# Fitting a nanobody to a Loigolactobacillus regulator

A phenylalanine stands out from a helix of the target, offering a greasy ring amid polar and charged neighbours. The target is a putative transcription regulator from Loigolactobacillus, possibly just one domain of it, and the binder is a nanobody.

Target sequence: MDNYTLGNSVSLKLLNDKWAGIIIANLDETPSDFMNLREKVHGLSTLNLFNEVSKLNQFNLLDLTEDRRIALTNSGSSFKNILSELNRWGNQHANLKLVAEY

Starting nanobody: EVQLQASGGGLVQAGGSLRLSCAASGSIFRIPGWAWYRQSPGKERELVAKSILRRKKYADSVKGRFTISNDAAKNTVDLQMNSLKPEDTAVYYCNANTLYERGPPVEWPNVWGQGTQVTVSS

Here is the predicted structure of the unmutated complex.
Amino acid sequence: MDNYTLGNSVSLKLLNDKWAGIIIANLDETPSDFMNLREKVHGLSTLNLFNEVSKLNQFNLLDLTEDRRIALTNSGSSFKNILSELNRWGNQHANLKLVAEY
Amino acid sequence: EVQLQASGGGLVQAGGSLRLSCAASGSIFRIPGWAWYRQSPGKERELVAKSILRRKKYADSVKGRFTISNDAAKNTVDLQMNSLKPEDTAVYYCNANTLYERGPPVEWPNVWGQGTQVTVSS
């Protein structure tokens, strides 16, 4: 598998998880309490929210501290910026049928 | 309700190795963090190793000799202890920072296992 295909495979796993994007959007590099995140992420149980946090930690996108705070890593902040750019691109090209052909 | 069962202690000669294991059982929980503590007679319990998801922390006296690892699928944590010294003789306790969803507010209690004796002979 070449470098291009491998990188896209990793990114697409994250993009296929809508909760990952929502969670990352509500975090930054300043640590904030896990319960604050729970209040912002609706429609997900606390245990399932933790499952998502654990997944993002395995991807090295965030850390959980001893005092129950969550902060994005440098990689997490970079991915957050990528998600913002993807959202902007999608809004500008909402009816672009070229993507559907592939 | 979450219960921890530690195992793997015993008697070993200095320079030897042991692997401690701790398994969590119960229902409807997650474990954000694990820790191993130890206590020698007449002393206070001290932290040996801790993991919070991927982040790990070790007591200075065991760095490079002990390795904490966990298996989320099995709800287990291990402590690999190499190059053991007589000073490592203690009762070792596992600890799990557990996450329950039993209703508001959400609870993050620490649960303790029974101790397992490690004895290192000179």
């Amino acid at each position: 598998m070449d470098n291009y295909t491998l990188g896209n495979s990793v990114s697409l796993k994250l993009l296929n998880d809508k909760w990952a994007g929502i969670i990352i959007a509500n975090l930054d590099e300043t640590p904030s309490d896990f319960m604050n995140l729970r209040e912002k992420v609706h429609g997900l149980s606390t245990l399932n929210l933790f499952n998502e946090v654990s997944k993002l930690n395995q991807f090295n996108l965030l850390d959980l501290t001893e005092d129950r705070r969550i902060a994005l890593t440098n990689s997490g902040s970079s991915f957050k910026n990528i998600l913002s750019e993807l959202n902007r691109w999608g809004n500008q090209h909402a009816n672009l049928k070229l993507v559907a052909e592939y | 309700e979450v219960q921890l069962q530690a195992s793997g202690g015993g008697l070993v000669q200095a320079g030897g190795s042991l692997r401690l294991s701790c398994a969590a059982s119960g229902s409807i929980f997650r474990i954000p963090g694990w820790a191993w503590y130890r206590q020698s007679p007449g002393k206070e319990r001290e932290l040996v190793a801790k993991s919070i998801l991927r982040r790990k922390k070790y007591a200075d006296s065991v760095k490079g000799r002990f390795t904490i690892s966990n298996d989320a699928a099995k709800n287990t944590v291990d402590l690999q202890m190499n190059s053991l010294k007589p000073e490592d003789t203690a009762v070792y306790y596992c600890n799990a920072n557990t996450l329950y969803e039993r209703g508001p507010p959400v609870e993050w209690p620490n649960v303790w296992g029974q101790g397992t004796q490690v004895t290192v002979s000179s």

All structures and binding effects here are computed predictions, and none is measured. Numbering runs sequentially along each chain and follows no antibody scheme. Each variant is made from, and compared with, the template, meaning the best design so far. Replacements are always in the binder.

## The three loops along the helical face

Does Y100E, in CDR3, improve predicted complementarity with the target?

Result: No, predicted binding worsens greatly. The binder's Tyr100 only grazes the target's Leu47, yet with glutamate there the complex has no reliable pose. So slight a contact does not explain the loss. The ring may support the loop's shape, or the added charge may be unwelcome.

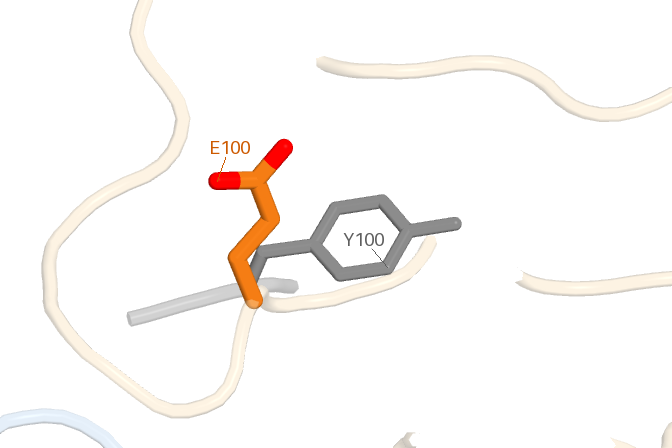
Y100E laid onto the template's pose, with the old side chain gray and the new one orange; target residues, blue in these close-ups, are too distant to appear. In every panel, a dashed line is a polar contact in that particular model; the text follows the consensus of the predictions, so the two can differ.

Would you keep or drop the variant combining R30W in CDR1 with R54S in CDR2?

Result: Drop it; predicted binding suffers badly. The binder's Arg30 lies against the target's Leu47 and Phe50 and hydrogen-bonds to Asn51. Its Arg54 rests on the target's Asn57, Gln58 and Asn60, with hydrogen bonds to both asparagines. Arginine offers a long stem and a polar tip, which neither tryptophan nor serine reproduces. No dependable pose emerges, and the blame cannot be divided.

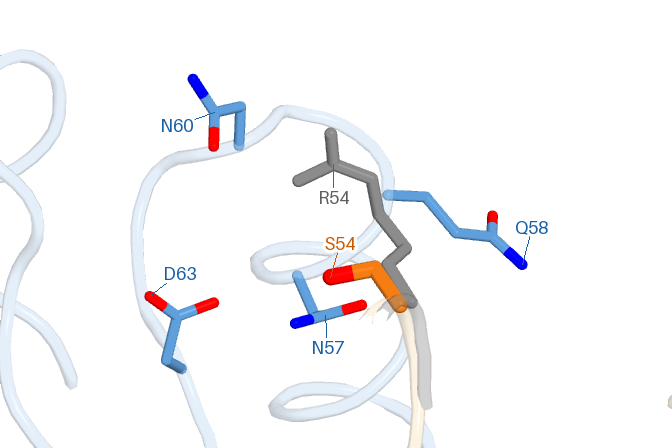
R54S laid onto the template's pose, with the target's Asn57, Gln58, Asn60 and Asp63.

What is your verdict on P32L in CDR1 with I52L in CDR2: a help, a hindrance or neither?

Result: A large hindrance to predicted binding. The binder's Pro32 touches the target's Phe50, while its Ile52 meets Leu64 and Glu66. Both replacements stay hydrophobic, yet the variant cannot be placed with confidence. Losing proline's backbone restraint may matter, although the pair does not isolate it.

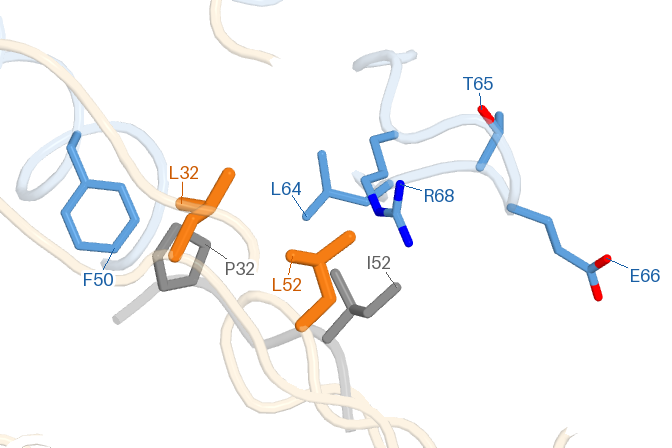
P32L and I52L, with the target's Phe50, Leu64, Thr65, Glu66 and Arg68.

## Between the target's helices and strands

Do P32W in CDR1 and N97D in CDR3 bring about stronger predicted binding than the template's?

Result: Yes, stronger binding is predicted, and this variant becomes the template. Where proline reaches only the target's Phe50, Trp32 spans Phe34, Phe50, Leu64, Arg68 and Arg69 and hydrogen-bonds to the backbone of Thr65. A broad ring with one hydrogen-bond donor suits this mostly greasy hollow.

The binder's Asn97 has no steady partner, whereas Asp97 forms a salt bridge with the target's Arg68. Nearby, the binder's Trp108 gains the target's Met35 and leaves Leu64, and its Leu53 leaves Phe50. Both replacements look useful, but the gain belongs to the pair.

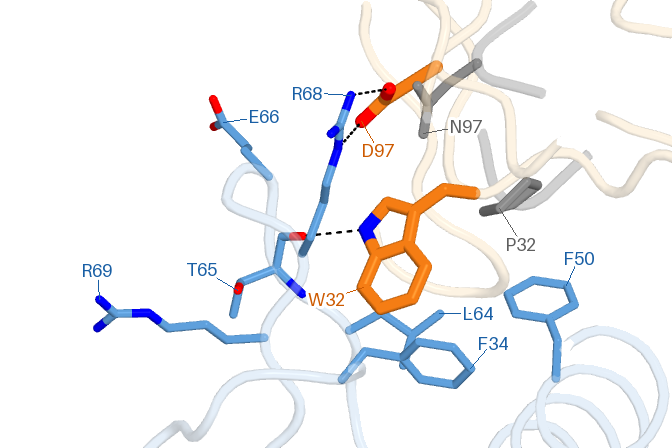
P32W and N97D, with target residues including Phe34, Phe50, Leu64, Thr65 and Arg68.

What is E101D, in CDR3, likely to do to binding?

Result: Likely nothing; the prediction is about level and the template stays. In this template the binder's Glu101 leans on the target's Leu47. Aspartate keeps that contact and also touches and hydrogen-bonds to Thr46. An added hydrogen bond need not bring a net gain, perhaps because water serves these groups about as well.

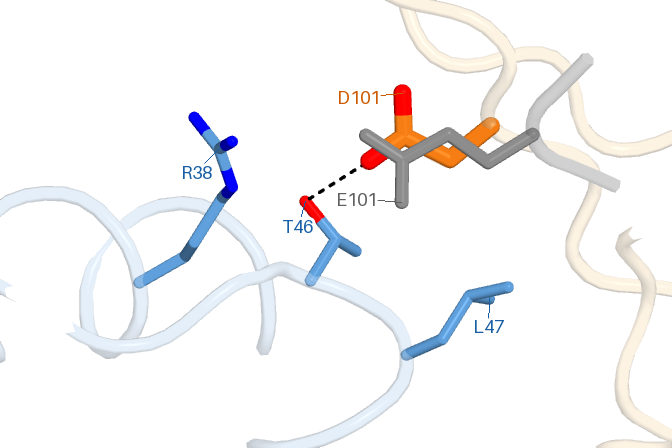
E101D, with the target's Arg38, Thr46 and Leu47.

Is W32K, in CDR1, predicted to be deleterious to binding?

Result: Yes, severely so in the prediction. The binder's Trp32 fills the space among the target's Phe34, Phe50 and Leu64, and with lysine no credible pose remains. A thin, flexible chain probably cannot replace the ring's surface, and it would bring positive charge close to the target's Arg68.

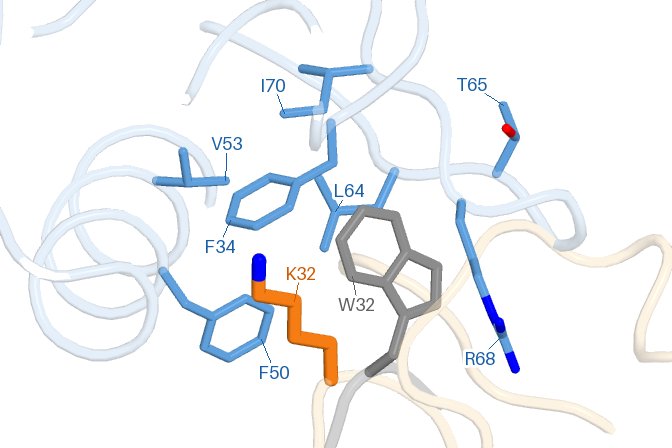
W32K laid onto the template's pose, with target residues including Phe34, Phe50, Leu64 and Arg68.

## CDR1 and CDR3 around the target's Leu47 and Arg68

Does I28A, in CDR1, improve the modelled fit to the target?

Result: Yes, predicted binding improves, and Ala28 joins the template. Both isoleucine and alanine merely brush the target's Leu47 in this setting, so the visible changes lie in CDR3. The binder's Thr98 and Pro105 gain backbone hydrogen bonds to the target's Arg68, and Pro105 settles against Met35. Meanwhile the binder's Leu99 leaves Thr46 and Leu47, and its Trp108 leaves Phe34. Removing bulk at the edge may let the loops seat differently.

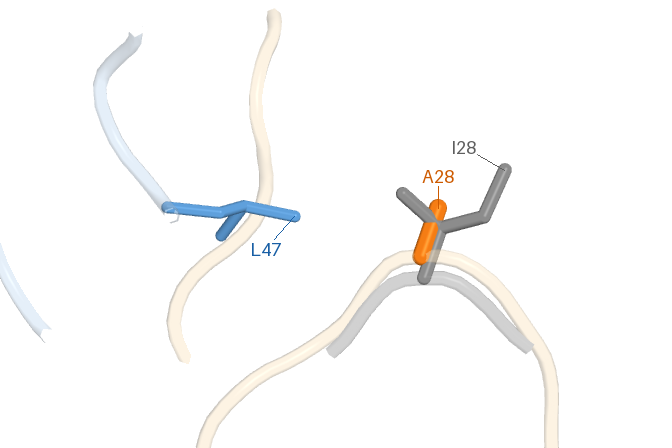
I28A, with the target's Leu47.

Would you keep or drop the variant with T98G in CDR3?

Result: Drop it; predicted binding falls sharply. The backbone hydrogen bond from binder position 98 to the target's Arg68 survives, and Asp97 even gains packing against that arginine. The contacts therefore do not account for the loss. Branched threonine may brace a loop that glycine leaves too flexible.

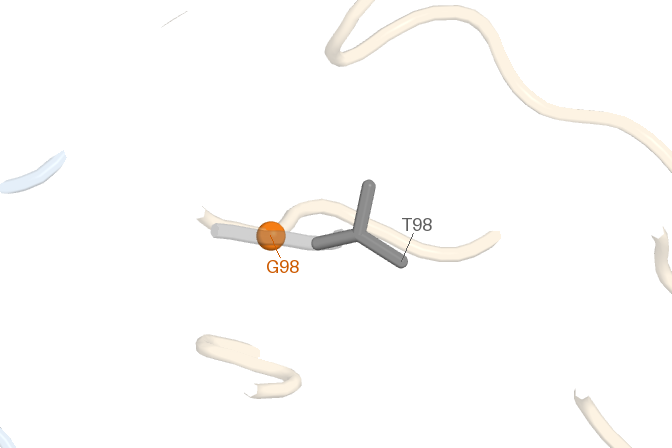
T98G, with no target residue near enough to be drawn.

Are R30G in CDR1 and E101V in CDR3, taken together, a help, a hindrance or neither?

Result: A major hindrance, by prediction. Gly30 hardly reaches the target's Leu47 and Phe50 and loses arginine's hydrogen bond to Asn51. Val101 still touches the target's Thr46 and Leu47, but gives up Ser45 and the hydrogen bonds that Glu101 makes in this template to the backbone of Thr46 and Leu47. The binder's Thr98 also loses its bond to Arg68. Both replacements strip polar contacts from the same helix, and either could be responsible.

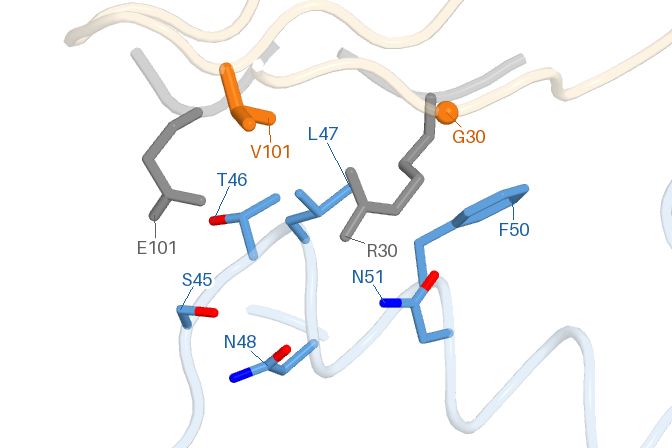
R30G and E101V, with target residues including Ser45, Thr46, Leu47, Phe50 and Asn51.

## CDR2 beside the target's Leu64

Does L53F, in CDR2, give stronger predicted binding than the template?

Result: No; predicted binding roughly matches it, and leucine stays. The binder's Leu53 sits against the target's Ser54, Asn57 and Leu64. Phenylalanine keeps these and adds Phe50. Next door, the binder's Arg54 gains a salt bridge to the target's Asp63, while its Arg55 loses a hydrogen bond to the backbone of Leu64. The patch appears to accept either hydrophobic side chain without rewarding the larger.

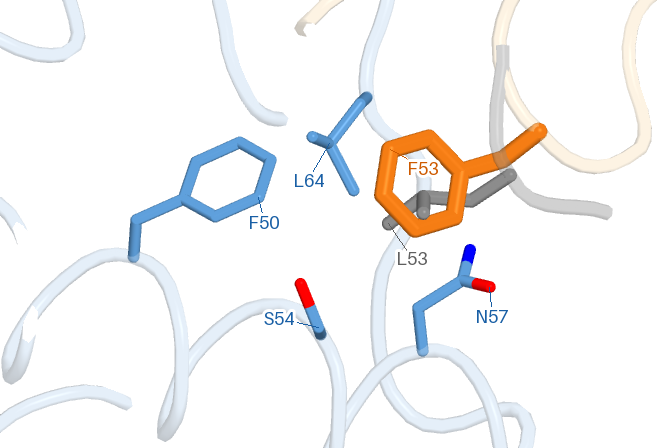
L53F, with the target's Phe50, Ser54, Asn57 and Leu64.

What is I52L alone, in CDR2, likely to do to binding?

Result: Likely enhance it; the prediction improves, and Leu52 enters the template. Isoleucine and leucine touch the same target residues, Leu64, Thr65 and Glu66, so no new partner explains the gain. Leucine branches farther from the backbone and may lie more comfortably along this stretch. The earlier loss with P32L and I52L now points toward Leu32, though that template was different.

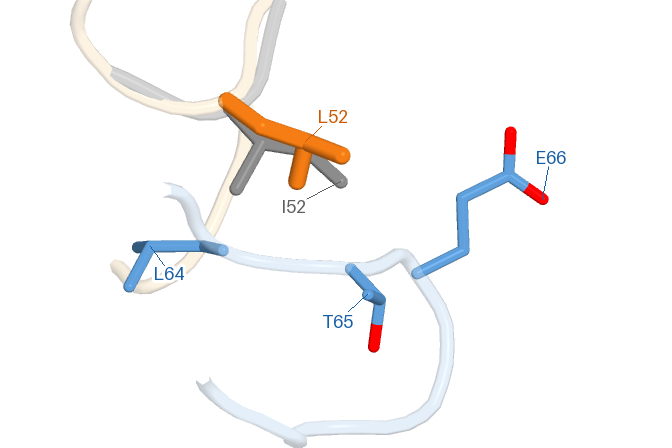
I52L, with the target's Leu64, Thr65 and Glu66.

## The target's Phe50, Arg68 and their surroundings

Is G33Y, in CDR1, expected to be deleterious to binding?

Result: Yes, strongly deleterious in the prediction. The binder's Gly33 has no lasting target contact, while Tyr33 lies against the target's Arg68. Aromatic rings often pair well with arginine, but here the neighbouring Trp32 loses the target's Arg68 and Arg69 and its hydrogen bond to Thr65. The new ring seems to crowd out a more valuable one.

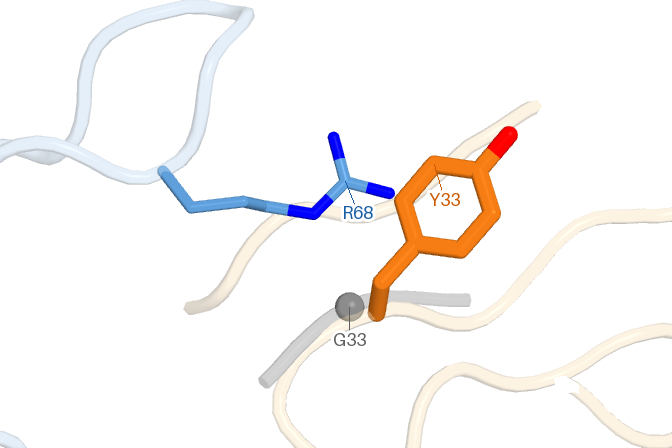
G33Y, with the target's Arg68.

Does G33Y together with E101D improve predicted complementarity?

Result: No, predicted binding is much worse. Tyr33 again meets the target's Arg68, and the binder's Trp32 loses the same partners, shifting toward the target's Val53 and Ser54. Asp101 retains only the target's Leu47, without glutamate's hydrogen bonds. Since G33Y alone causes a large loss, tyrosine is the likelier cause, and the shorter acid does not rescue it.

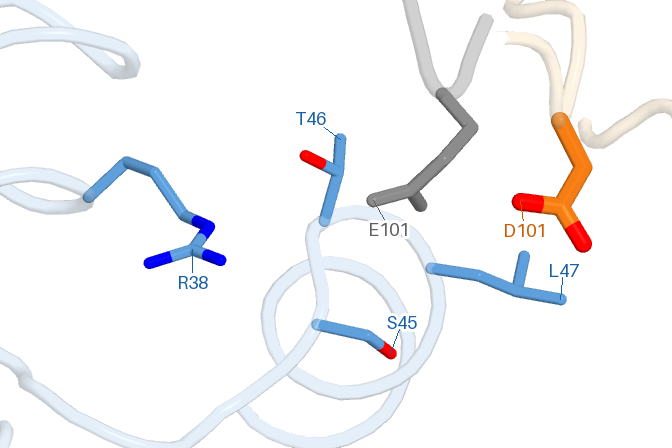
E101D in the double variant, with the target's Arg38, Ser45, Thr46 and Leu47.

Would you keep or drop the variant pairing K56I in CDR2 with Y100E in CDR3?

Result: Drop it; binding is predicted to suffer greatly. Binder position 56 has no steady target contact as either residue, and position 100 only skims the target's Thr46 and Leu47. Yet the binder's Trp32 loses its hold on Thr65, Arg68 and Arg69, and its Lys50 comes near the like-charged Arg68 of the target. The damage appears indirect. Y100E also fares badly alone in the starting design, which makes it a suspect without clearing K56I.

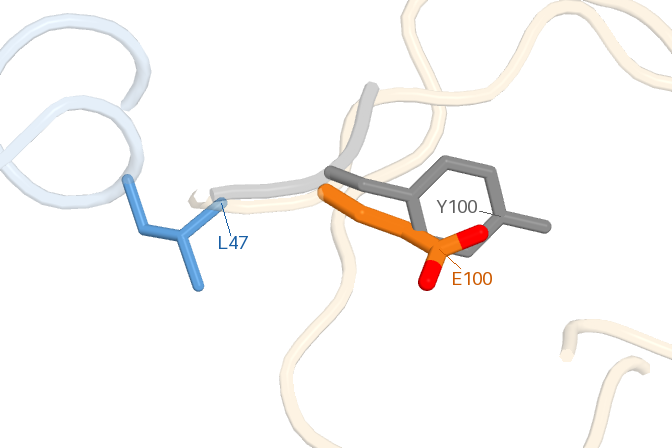
Y100E in the double variant, with the target's Leu47.

What is your verdict on E101D alone in the present template: a help, a hindrance or neither?

Result: Neither, really; predicted binding is about the same, and Glu101 stays. Aspartate exchanges glutamate's hydrogen bonds to the target's Thr46 and Leu47 backbone for a bond to Thr46, still touching both residues. CDR3 adjusts: Thr98 and Pro105 release the target's Arg68, while Leu99 regains Thr46 and Leu47 and Val106 takes over Met35 from Pro105. These trades appear to cancel.

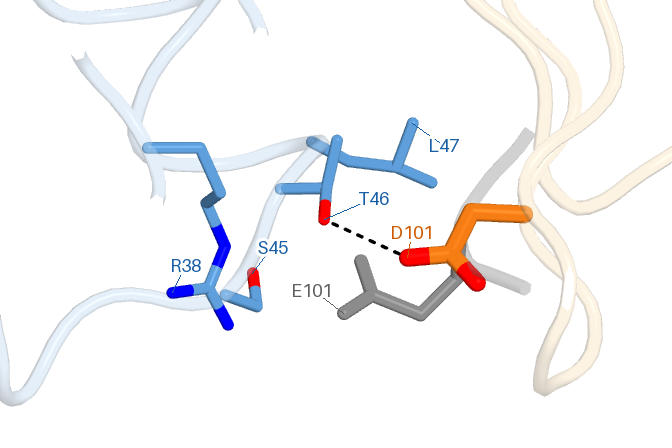
E101D, with the target's Arg38, Ser45, Thr46 and Leu47.

Does L53D, in CDR2, bring about stronger predicted binding than the template's?

Result: No, predicted binding weakens greatly. The binder's Leu53 here covers the target's Phe50, Ser54, Asn57 and Leu64, whereas aspartate reaches only Asn57. A new salt bridge from the binder's Arg54 to the target's Asp63 does not compensate. Given that phenylalanine is tolerated, this position seems to need nonpolar bulk, which a short acid cannot supply.

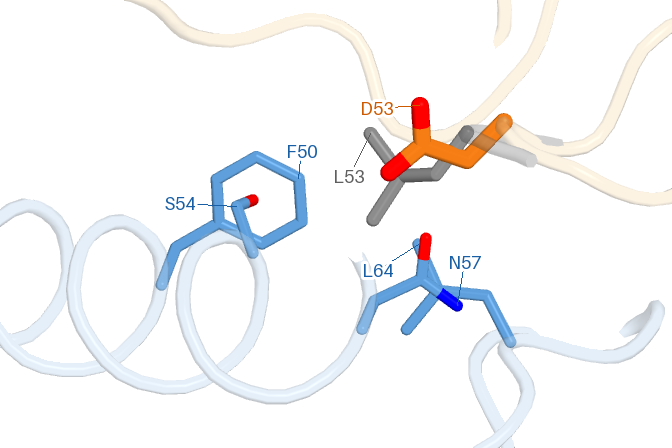
L53D, with the target's Phe50, Ser54, Asn57 and Leu64.

What is W32P, restoring the original CDR1 residue, likely to do to binding?

Result: Likely diminish it greatly, with no trustworthy pose predicted. The binder's Trp32 now contacts the target's Phe34, Phe50, Leu64, Arg68, Arg69 and Ile70 and hydrogen-bonds to the Thr65 backbone. Proline can neither fill that space nor donate the bond. The starting design does adopt a pose with proline, so the other retained replacements may depend on tryptophan.

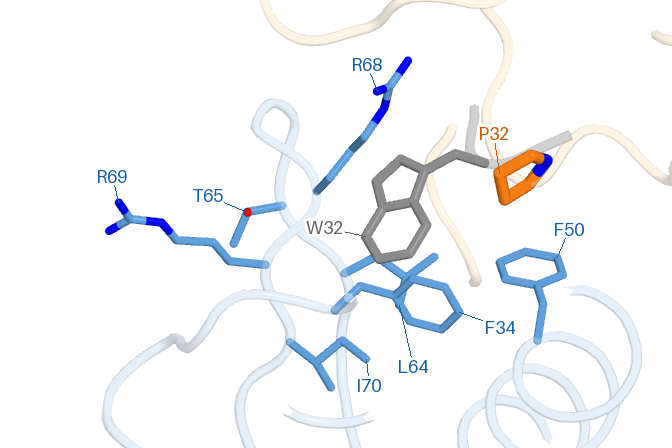
W32P laid onto the template's pose, with target residues including Phe34, Phe50, Leu64, Thr65 and Ile70.

## What the target wants from a binder

The best design overall carries I28A, P32W, I52L and N97D. Its predicted binding is far better than the starting nanobody's, and its interface is modelled with confidence.

Final nanobody: EVQLQASGGGLVQAGGSLRLSCAASGSAFRIWGWAWYRQSPGKERELVAKSLLRRKKYADSVKGRFTISNDAAKNTVDLQMNSLKPEDTAVYYCNADTLYERGPPVEWPNVWGQGTQVTVSS

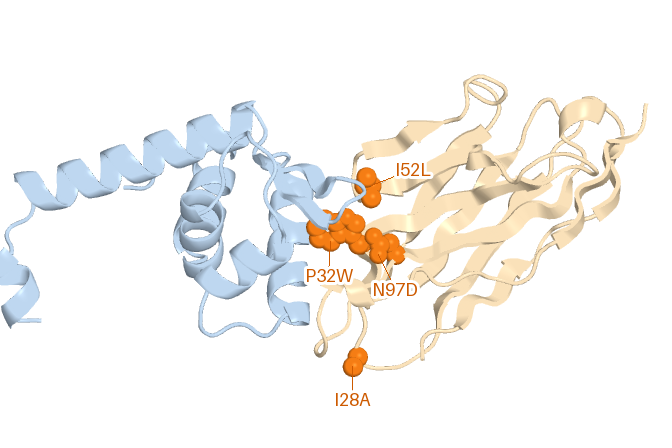
The final complex, with the target pale blue, the binder pale orange and the side chains that differ from the start as orange spheres.

The predictions favor tryptophan at binder position 32, filling the hollow by the target's Phe34, Phe50 and Leu64 and bonding to the Thr65 backbone. Beside it they favor leucine at 52, leucine or phenylalanine at 53, and a small residue at 28. The target's Arg68 is met by the binder's Asp97, which is never tested alone, and by backbone hydrogen bonds from Thr98, Pro105 and Trp108.

Around this core, the favored design keeps Arg30 against the target's Leu47, Phe50 and Asn51, and Arg54 against Asn57 and Gln58. Its Lys50 and Lys57 pair with the target's Glu66, and either acid serves at binder position 101, near Thr46 and Leu47.

The predictions argue against lysine or proline at binder position 32, a bulky ring in place of Gly33, an acid at 53 or 100, and glycine at 98. They also discourage paired replacements that remove the polar contacts of Arg30 along with those of Arg54 or Glu101. Above all, they disfavor added contacts that unseat Trp32.